# Side-chain replacements in a minibinder against a DUF3791 domain-containing protein

The starting design is a 76-residue minibinder that lays four strands and a helix against a helical surface of its target, a bacterial DUF3791 domain-containing protein.

Starting design: SNYMFLFMPDGIVIVVDRDKGLVYEIRNGEVTQYKRDVNNPPKPLPKDSPTAQRIMRLAEEYYEEHREEIEEALRQ

Target: MLDVLIWNKYARVVTKLSKRLGVSQLEALGLFYNSRLFPLLTDESYPLITMGDTYIVNELVNEIMDNKKKPIKH

Folding the sequences together gives this model.
């Protein structure tokens, strides 16, 4: 039950992110799945999944833009 | 569960095999395999391949099991 609702939300988030960034859905999925936000969405202590789709997409865009500003580390 | 199923509004279905780190795209009845490491090119699978048939069957079974929830989400 919970899994289907979560995954349907991921699909909506990925679709909006794809449109927002002008990238393919698979590229958007990769950005989403590998984001620092992704593990927080189902964190039992503070599940961000309860926030609206647009809020989550805005946070993802913010993270992606912040990553582009960071120096390369190795 | 080993798999994650994303039913996209445009009719594409994405199936993630979390144990193997593989992603499948079902588009127009065709299955393309992607690895999570973006350095590898996508691998279209023949329609008659066992892997393609299994992925399509898993997605169909999941859809039928959760049809109402998936269709409600797609209307949003």
């Amino acid at each position: 039950m919970l899994d289907v609702l979560i995954w349907n939300k991921y699909a909506r988030v990925v679709t909006k992110l794809s449109k927002r960034l002008g990238v393919s859905q698979l590229e958007a999925l990769g950005l989403f799945y590998n984001s620092r936000l992704f593990p927080l969405l189902t964190d039992e202590s503070y599940p961000l999944i309860t926030m609206g789709d647009t809020y989550i997409v805005n946070e993802l865009v913010n993270e992606i833009m912040d990553n582009k500003k960071k120096p390369i580390k190795h | 569960s080993n798999y994650m199923f994303l039913f996209m509004p445009d009719g594409i279905v994405i199936v993630v095999d979390r144990d193997k780190g593989l992603v499948y795209e079902i588009r127009n009845g065709e299955v393309t395999q992607y690895k999570r490491d973006v350095n590898n090119p996508p691998k279209p699978l023949p329609k008659d391949s066992p892997t393609a048939q299994r992925i399509m069957r898993l997605a169909e079974e999941y859809y039928e099991e959760h049809r109402e929830e998936i269709e409600e989400a797609l209307r949003q």

All structures and outcomes here are computed predictions, and none has been confirmed by experiment.

On the binder's first strand, Met4, Phe5 and Leu6 gather around the target's Trp7, while Met8 reaches the target's Ala11, Val14 and Gln25. Ile14, Glu25 and Tyr34, one from each of the other strands, meet the target's Leu26. The binder's helix covers the target's Val4 and Asn8. Each variant makes one replacement in the binder and is compared with the parent sequence, the best design up to that point.

1. Gln76, the binder's last residue, only grazes the target's Arg12. Would you expect Q76S to loosen the binder's hold? No, the predicted hold is about the same. Serine grazes Arg12 too, and a contact between binder Ile14 and target Leu26 drops away. One polar side chain apparently serves as well as the other at this lightly engaged end. Gln76 stays.

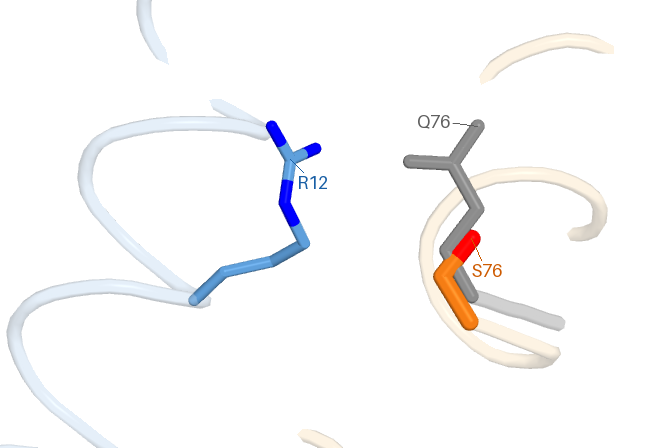
Q76S beside the target's Arg12, with the old side chain in gray, the new one in orange and the target in blue. Each close-up shows one of several predicted models, with close polar atoms joined by dashes; the discussion ignores those that don't recur across predictions.

2. Ala73, on the binder's helix, rests against the target's Asn8. Does A73G help, hurt or make no difference? It helps predicted binding. The backbone of Gly73 forms a hydrogen bond to the target's Arg12, while binder Glu69 and Gln76 settle against target Leu5 and Arg12, respectively. Glycine usually costs a helix some stability, but removing the methyl group may let this end fit the target more closely. A73G enters the parent sequence.

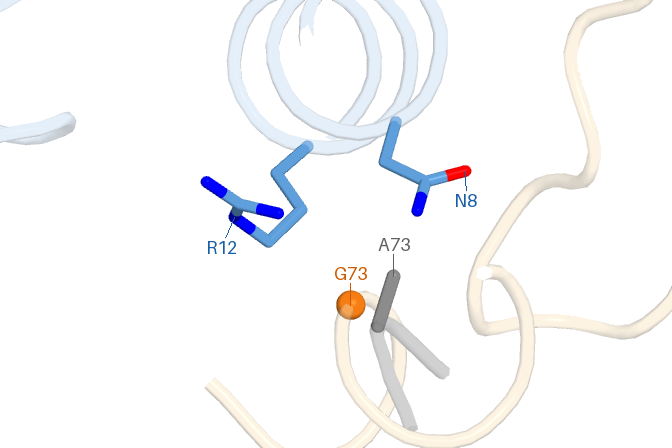
A73G with the target's Asn8 and Arg12.

3. Thr32, on the binder's fourth strand, makes no lasting contact with the target. Is the effect of T32N on predicted affinity positive, negative or null? Essentially null. Asparagine does not engage the target either, which probably explains the indifference. The replacement is not kept.

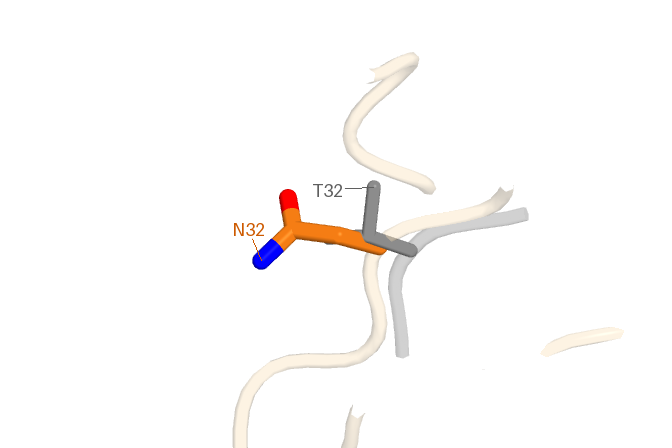
T32N, with no target residue near enough to be shown.

4. Glu25, on the binder's third strand, lies against the target's Leu26. What is your verdict on E25Y: a help, a hindrance or neither? A help to modelled binding. Tyr25 meets the same leucine, although binder Ile14 eases off it. An aromatic ring is plausibly a better neighbour for a nonpolar side chain than a charged carboxylate, which prefers water. E25Y joins A73G in the parent sequence.

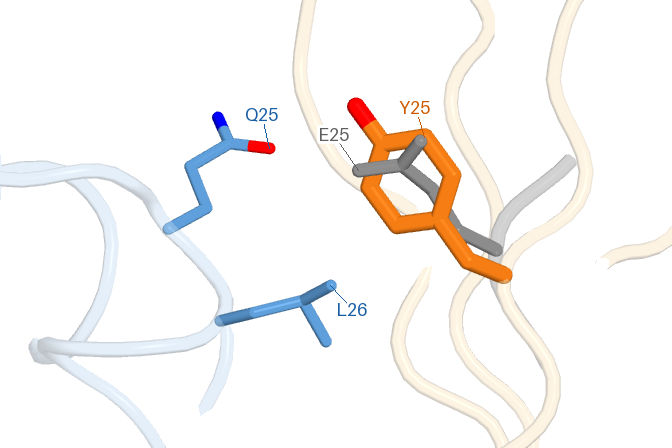
E25Y with the target's Gln25 and Leu26.

5. Tyr62, on the binder's helix, touches the target's Val4 and Trp7. Does Y62K leave binding intact? Yes, it is predicted to be essentially untouched. Lys62 keeps only the Trp7 contact, but binder Ile70 now meets Val4 and may compensate. Binder Leu6 also trades target Trp7 and Leu29 for Ala11, and binder Arg18 reaches target Tyr33. The parent sequence retains Tyr62.

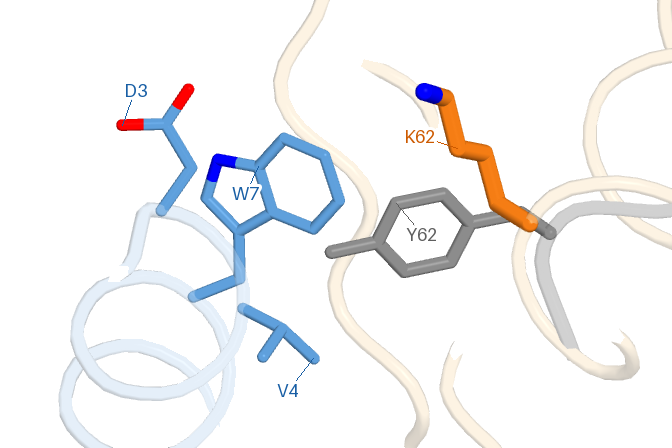
Y62K with the target's Asp3, Val4 and Trp7.

6. Tyr3, on the binder's first strand, makes only glancing contact with the target's Trp7. Is predicted binding lower or higher after Y3L? Neither; it is much the same. Leucine is just as peripheral, which suggests that the ring adds little here. Binder Arg18 gains a contact with target Tyr33, and binder Leu6 loses one with target Leu29. Tyr3 stays.

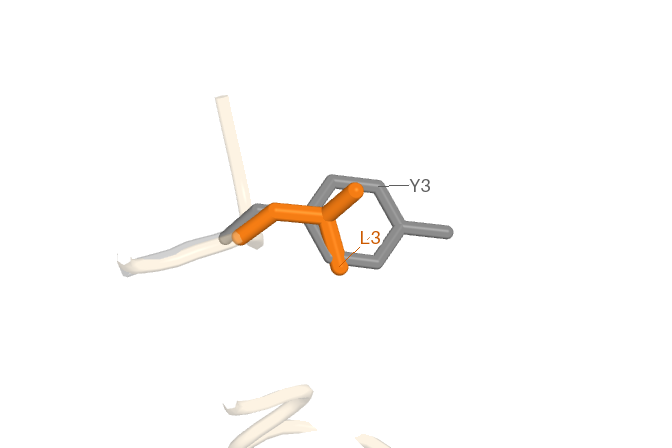
Y3L, with no target residue close enough to draw.

7. Tyr34, on the binder's fourth strand, leans on the target's Leu26. Would you expect Y34Q to loosen the hold? Yes, the modelled hold loosens. Glutamine still reaches Leu26, but a flexible polar amide probably covers it less well than a broad ring. Binder Leu6 also leaves target Leu29, though that happens in neutral variants too. Tyr34 is retained.

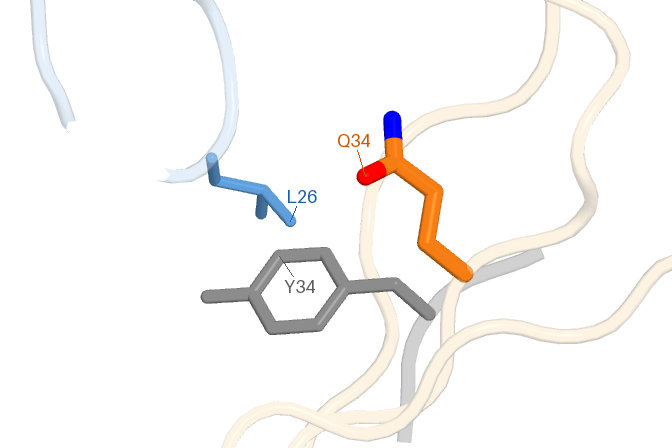
Y34Q with the target's Leu26.

8. Ile70, on the binder's helix, just brushes the target's Val4 and Asn8. How would you rate I70S: helpful, harmful or neutral? Harmful, with a large fall in predicted binding. Serine brushes the same pair, but binder Gln76 loses its hydrogen bond and packing with target Arg12, and binder Leu6 parts from target Leu29. Isoleucine's nonpolar bulk may help position the helix in a way that a small polar residue cannot. The variant is set aside.

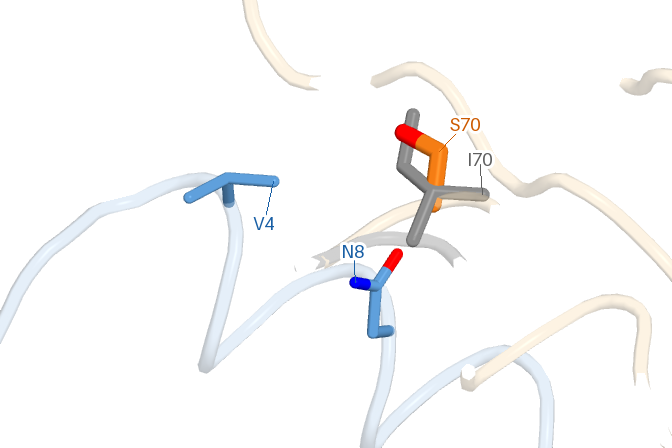
I70S with the target's Val4 and Asn8.

9. The parent sequence still has Ile70 in faint contact with the target's Val4 and Asn8. Is the effect of I70H on computed affinity positive, negative or null? Negative, though less so than with serine. His70 sits against Val4 and hydrogen-bonds to Asn8, and binder Tyr62 gains a hydrogen bond to the Val4 backbone, while binder Gln76 loses its packing against target Arg12. Histidine may supply some of isoleucine's bulk without its shape or nonpolar character, so added contacts need not mean a better design. Ile70 stays.

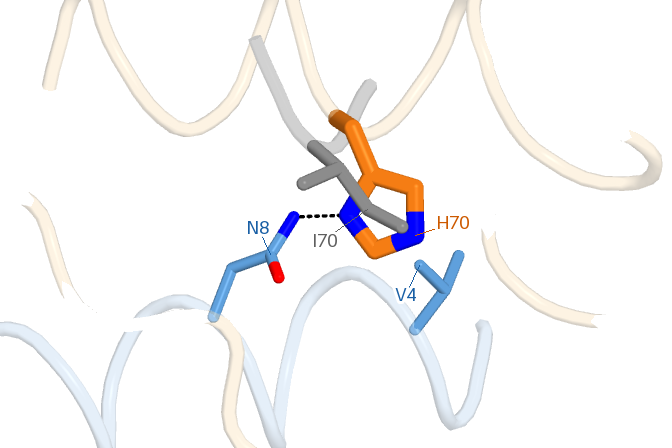
I70H with the target's Val4 and Asn8.

10. Met56, earlier in the binder's helix, has no consistent partner on the target. Is M56V a help, a hindrance or neither? Neither, really, in the prediction. Valine also stays clear of the target, which is likely why it is tolerated. Binder Tyr62 gains the hydrogen bond to the backbone of target Val4, and binder Leu6 loses target Leu29. Met56 remains.

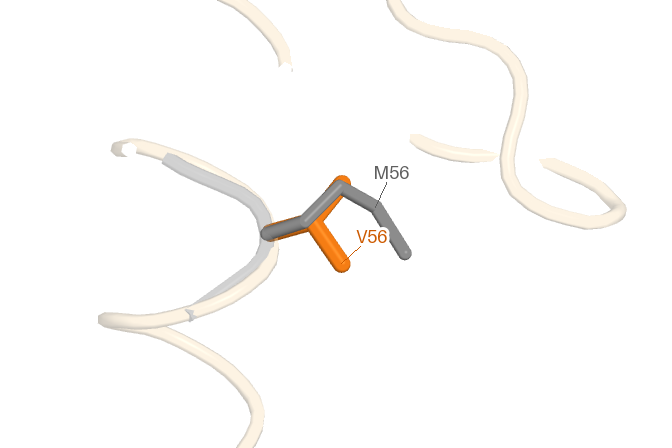
M56V, with no target residue within drawing distance.

11. Binder Tyr3 sits at the fringe of the target's Trp7. Does Y3F, which removes only the hydroxyl, leave binding intact? Yes, predicted binding hardly moves. Phenylalanine skims Trp7 as tyrosine does, and the contacts of binder Tyr62 and Leu6 shift just as with M56V. Taken with Y3L, this suggests that neither hydroxyl nor ring is needed. The parent sequence is unchanged.

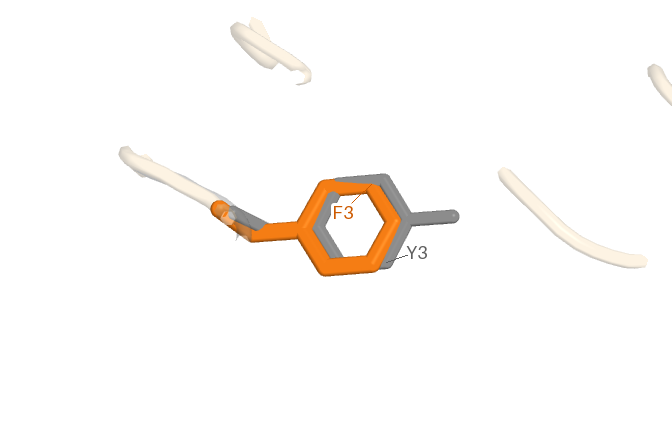
Y3F, with no target residue near enough to appear.

12. In the parent sequence, Ile14 on the second strand scarcely reaches the target's Leu26 and Leu29. Is predicted binding lower or higher after I14F? Higher. Phe14 presses against both leucines and the target's Gln25, so the larger ring seems to fill space that isoleucine leaves open. Nearby, binder Met4 gains target Phe38, binder Val16 gains target Tyr33, and binder Leu6 moves from target Trp7 and Leu29 to Ala11. Binder Gln76 loses its hydrogen bond to target Arg12. I14F is carried forward with A73G and E25Y.

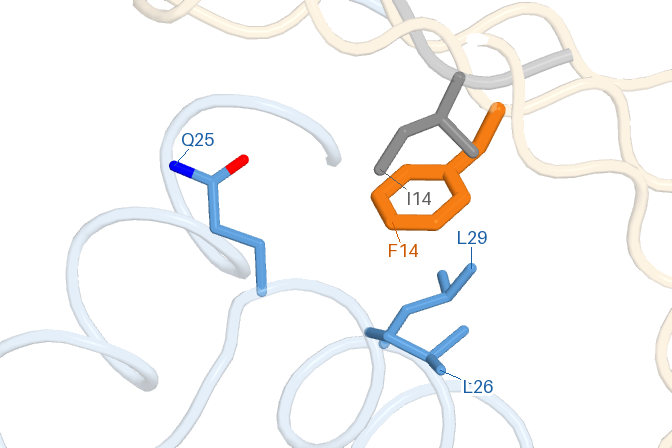
I14F with the target's Gln25, Leu26 and Leu29.

13. In this new parent sequence, Ile70 still touches the target's Val4 and Asn8 only lightly. Would you expect I70G to loosen the hold? Yes, the predicted hold loosens greatly. Gly70 has no stable contact with the target, and nothing shifts elsewhere, so the contacts alone do not explain so large a loss. All three replacements here fit the idea that isoleucine supports the binder's own structure, and glycine may also destabilize the helix. Ile70 is kept.

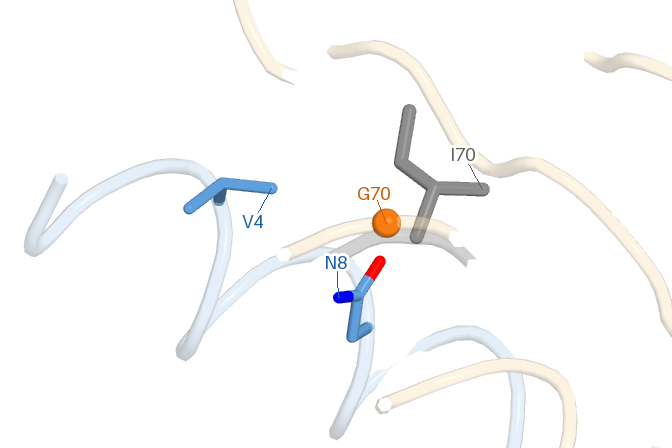
I70G with the target's Val4 and Asn8.

14. Val16, on the binder's second strand, sits against the target's Tyr33. Does V16W help, hurt or make no difference? It hurts predicted binding badly. Trp16 touches the target's Tyr33 and Phe38 and hydrogen-bonds to Tyr33, while binder Arg18 loses its contact with that tyrosine. The new contacts look attractive, but the indole may be too bulky for a site that valine already fits. Val16 stays.

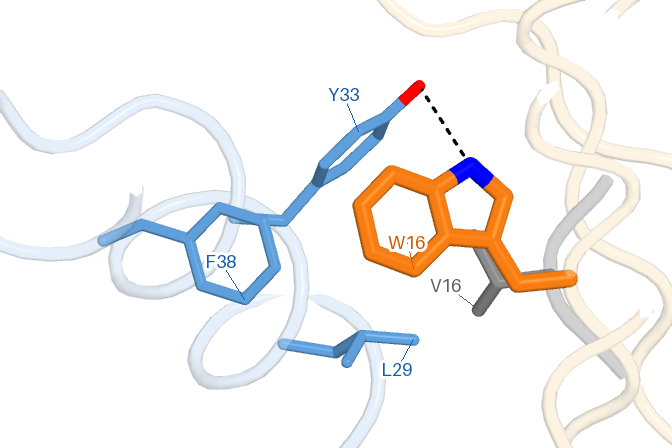
V16W with the target's Leu29, Tyr33 and Phe38.

15. Leu6, on the binder's first strand, now contacts the target's Tyr10 and Ala11. Is the effect of L6F on modelled affinity positive, negative or null? About null. Phe6 keeps both partners and adds the target's Val14, Leu29 and Phe32. Binder Met4 gains target Tyr33 as binder Arg18 loses it, and binder Gln76 regains its hydrogen bond to target Arg12. The cost of accommodating the ring may cancel its wider reach. Leu6 is retained.

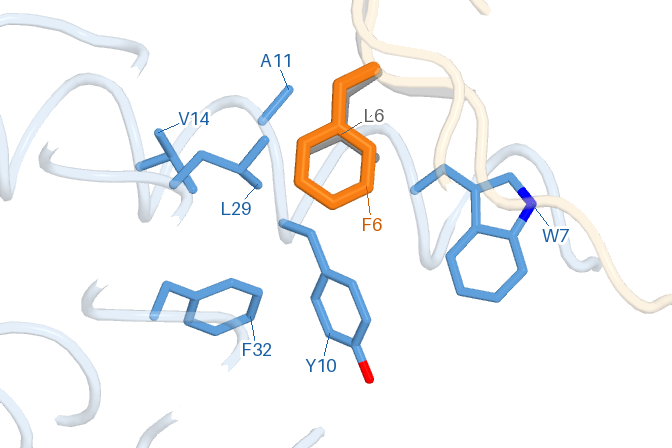
L6F with the target's Trp7, Tyr10, Ala11, Val14, Leu29 and Phe32.

16. His66, on the binder's helix, rests on the target's Val4. What is your verdict on H66N: a help, a hindrance or neither? Neither, as far as predicted binding goes. Asparagine maintains the contact, although binder Tyr62 loses its hydrogen bond to the Val4 backbone. The position apparently does not require a ring. His66 stays.

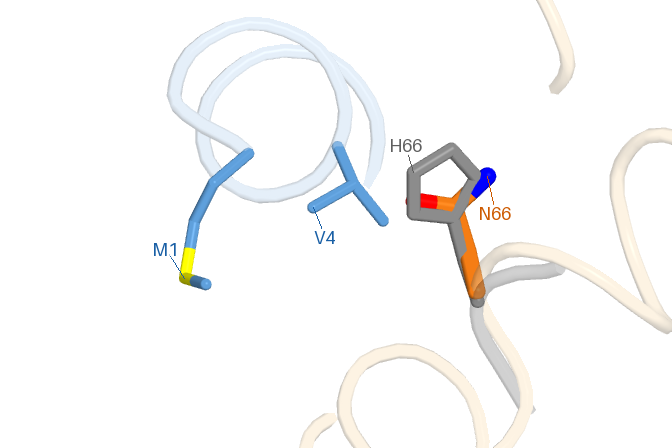
H66N with the target's Met1 and Val4.

The best design overall combines A73G, E25Y and I14F. It is predicted to bind far better than the starting design, and its interface is modelled with confidence.

Final design: SNYMFLFMPDGIVFVVDRDKGLVYYIRNGEVTQYKRDVNNPPKPLPKDSPTAQRIMRLAEEYYEEHREEIEEGLRQ

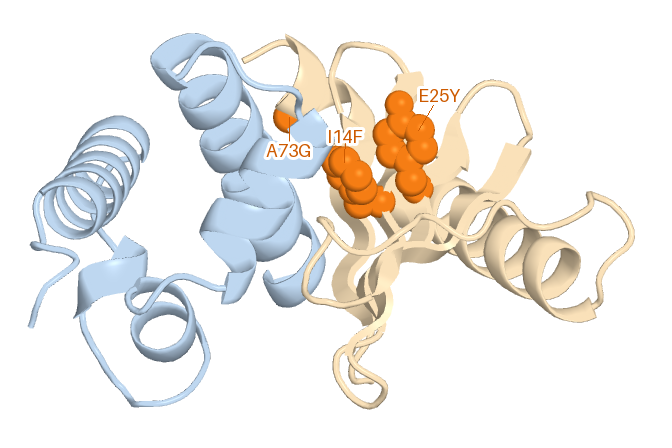
The whole final complex, with the target in pale blue, the binder in pale orange and the side chains that differ from the start as orange spheres.

The predictions favor a binder whose strands cover the target's nonpolar helical surface with well-fitted side chains. Binder Met4, Leu6 and Met8 line the target's Trp7, Tyr10, Ala11 and Val14. Near the target's Leu26, aromatic rings are favored at binder positions 14, 25 and 34, although Tyr25 is not among the final model's main contacts. Binder Val16, Arg18, Val23 and Arg36 surround the target's Tyr33, with Arg36 adding hydrogen bonds to its backbone and to target Asn34. On the binder's helix, Tyr62, His66 and Glu69 cover the target's Val4, and the predictions prefer isoleucine at 70 and glycine at 73.

The replacements tried at binder positions 3, 6, 32, 56, 62, 66 and 76 make little predicted difference. The choices to avoid, by these predictions, are tryptophan in place of the compact Val16, glutamine in place of the Tyr34 ring, and a small or polar residue in place of Ile70, however little of the target that isoleucine touches.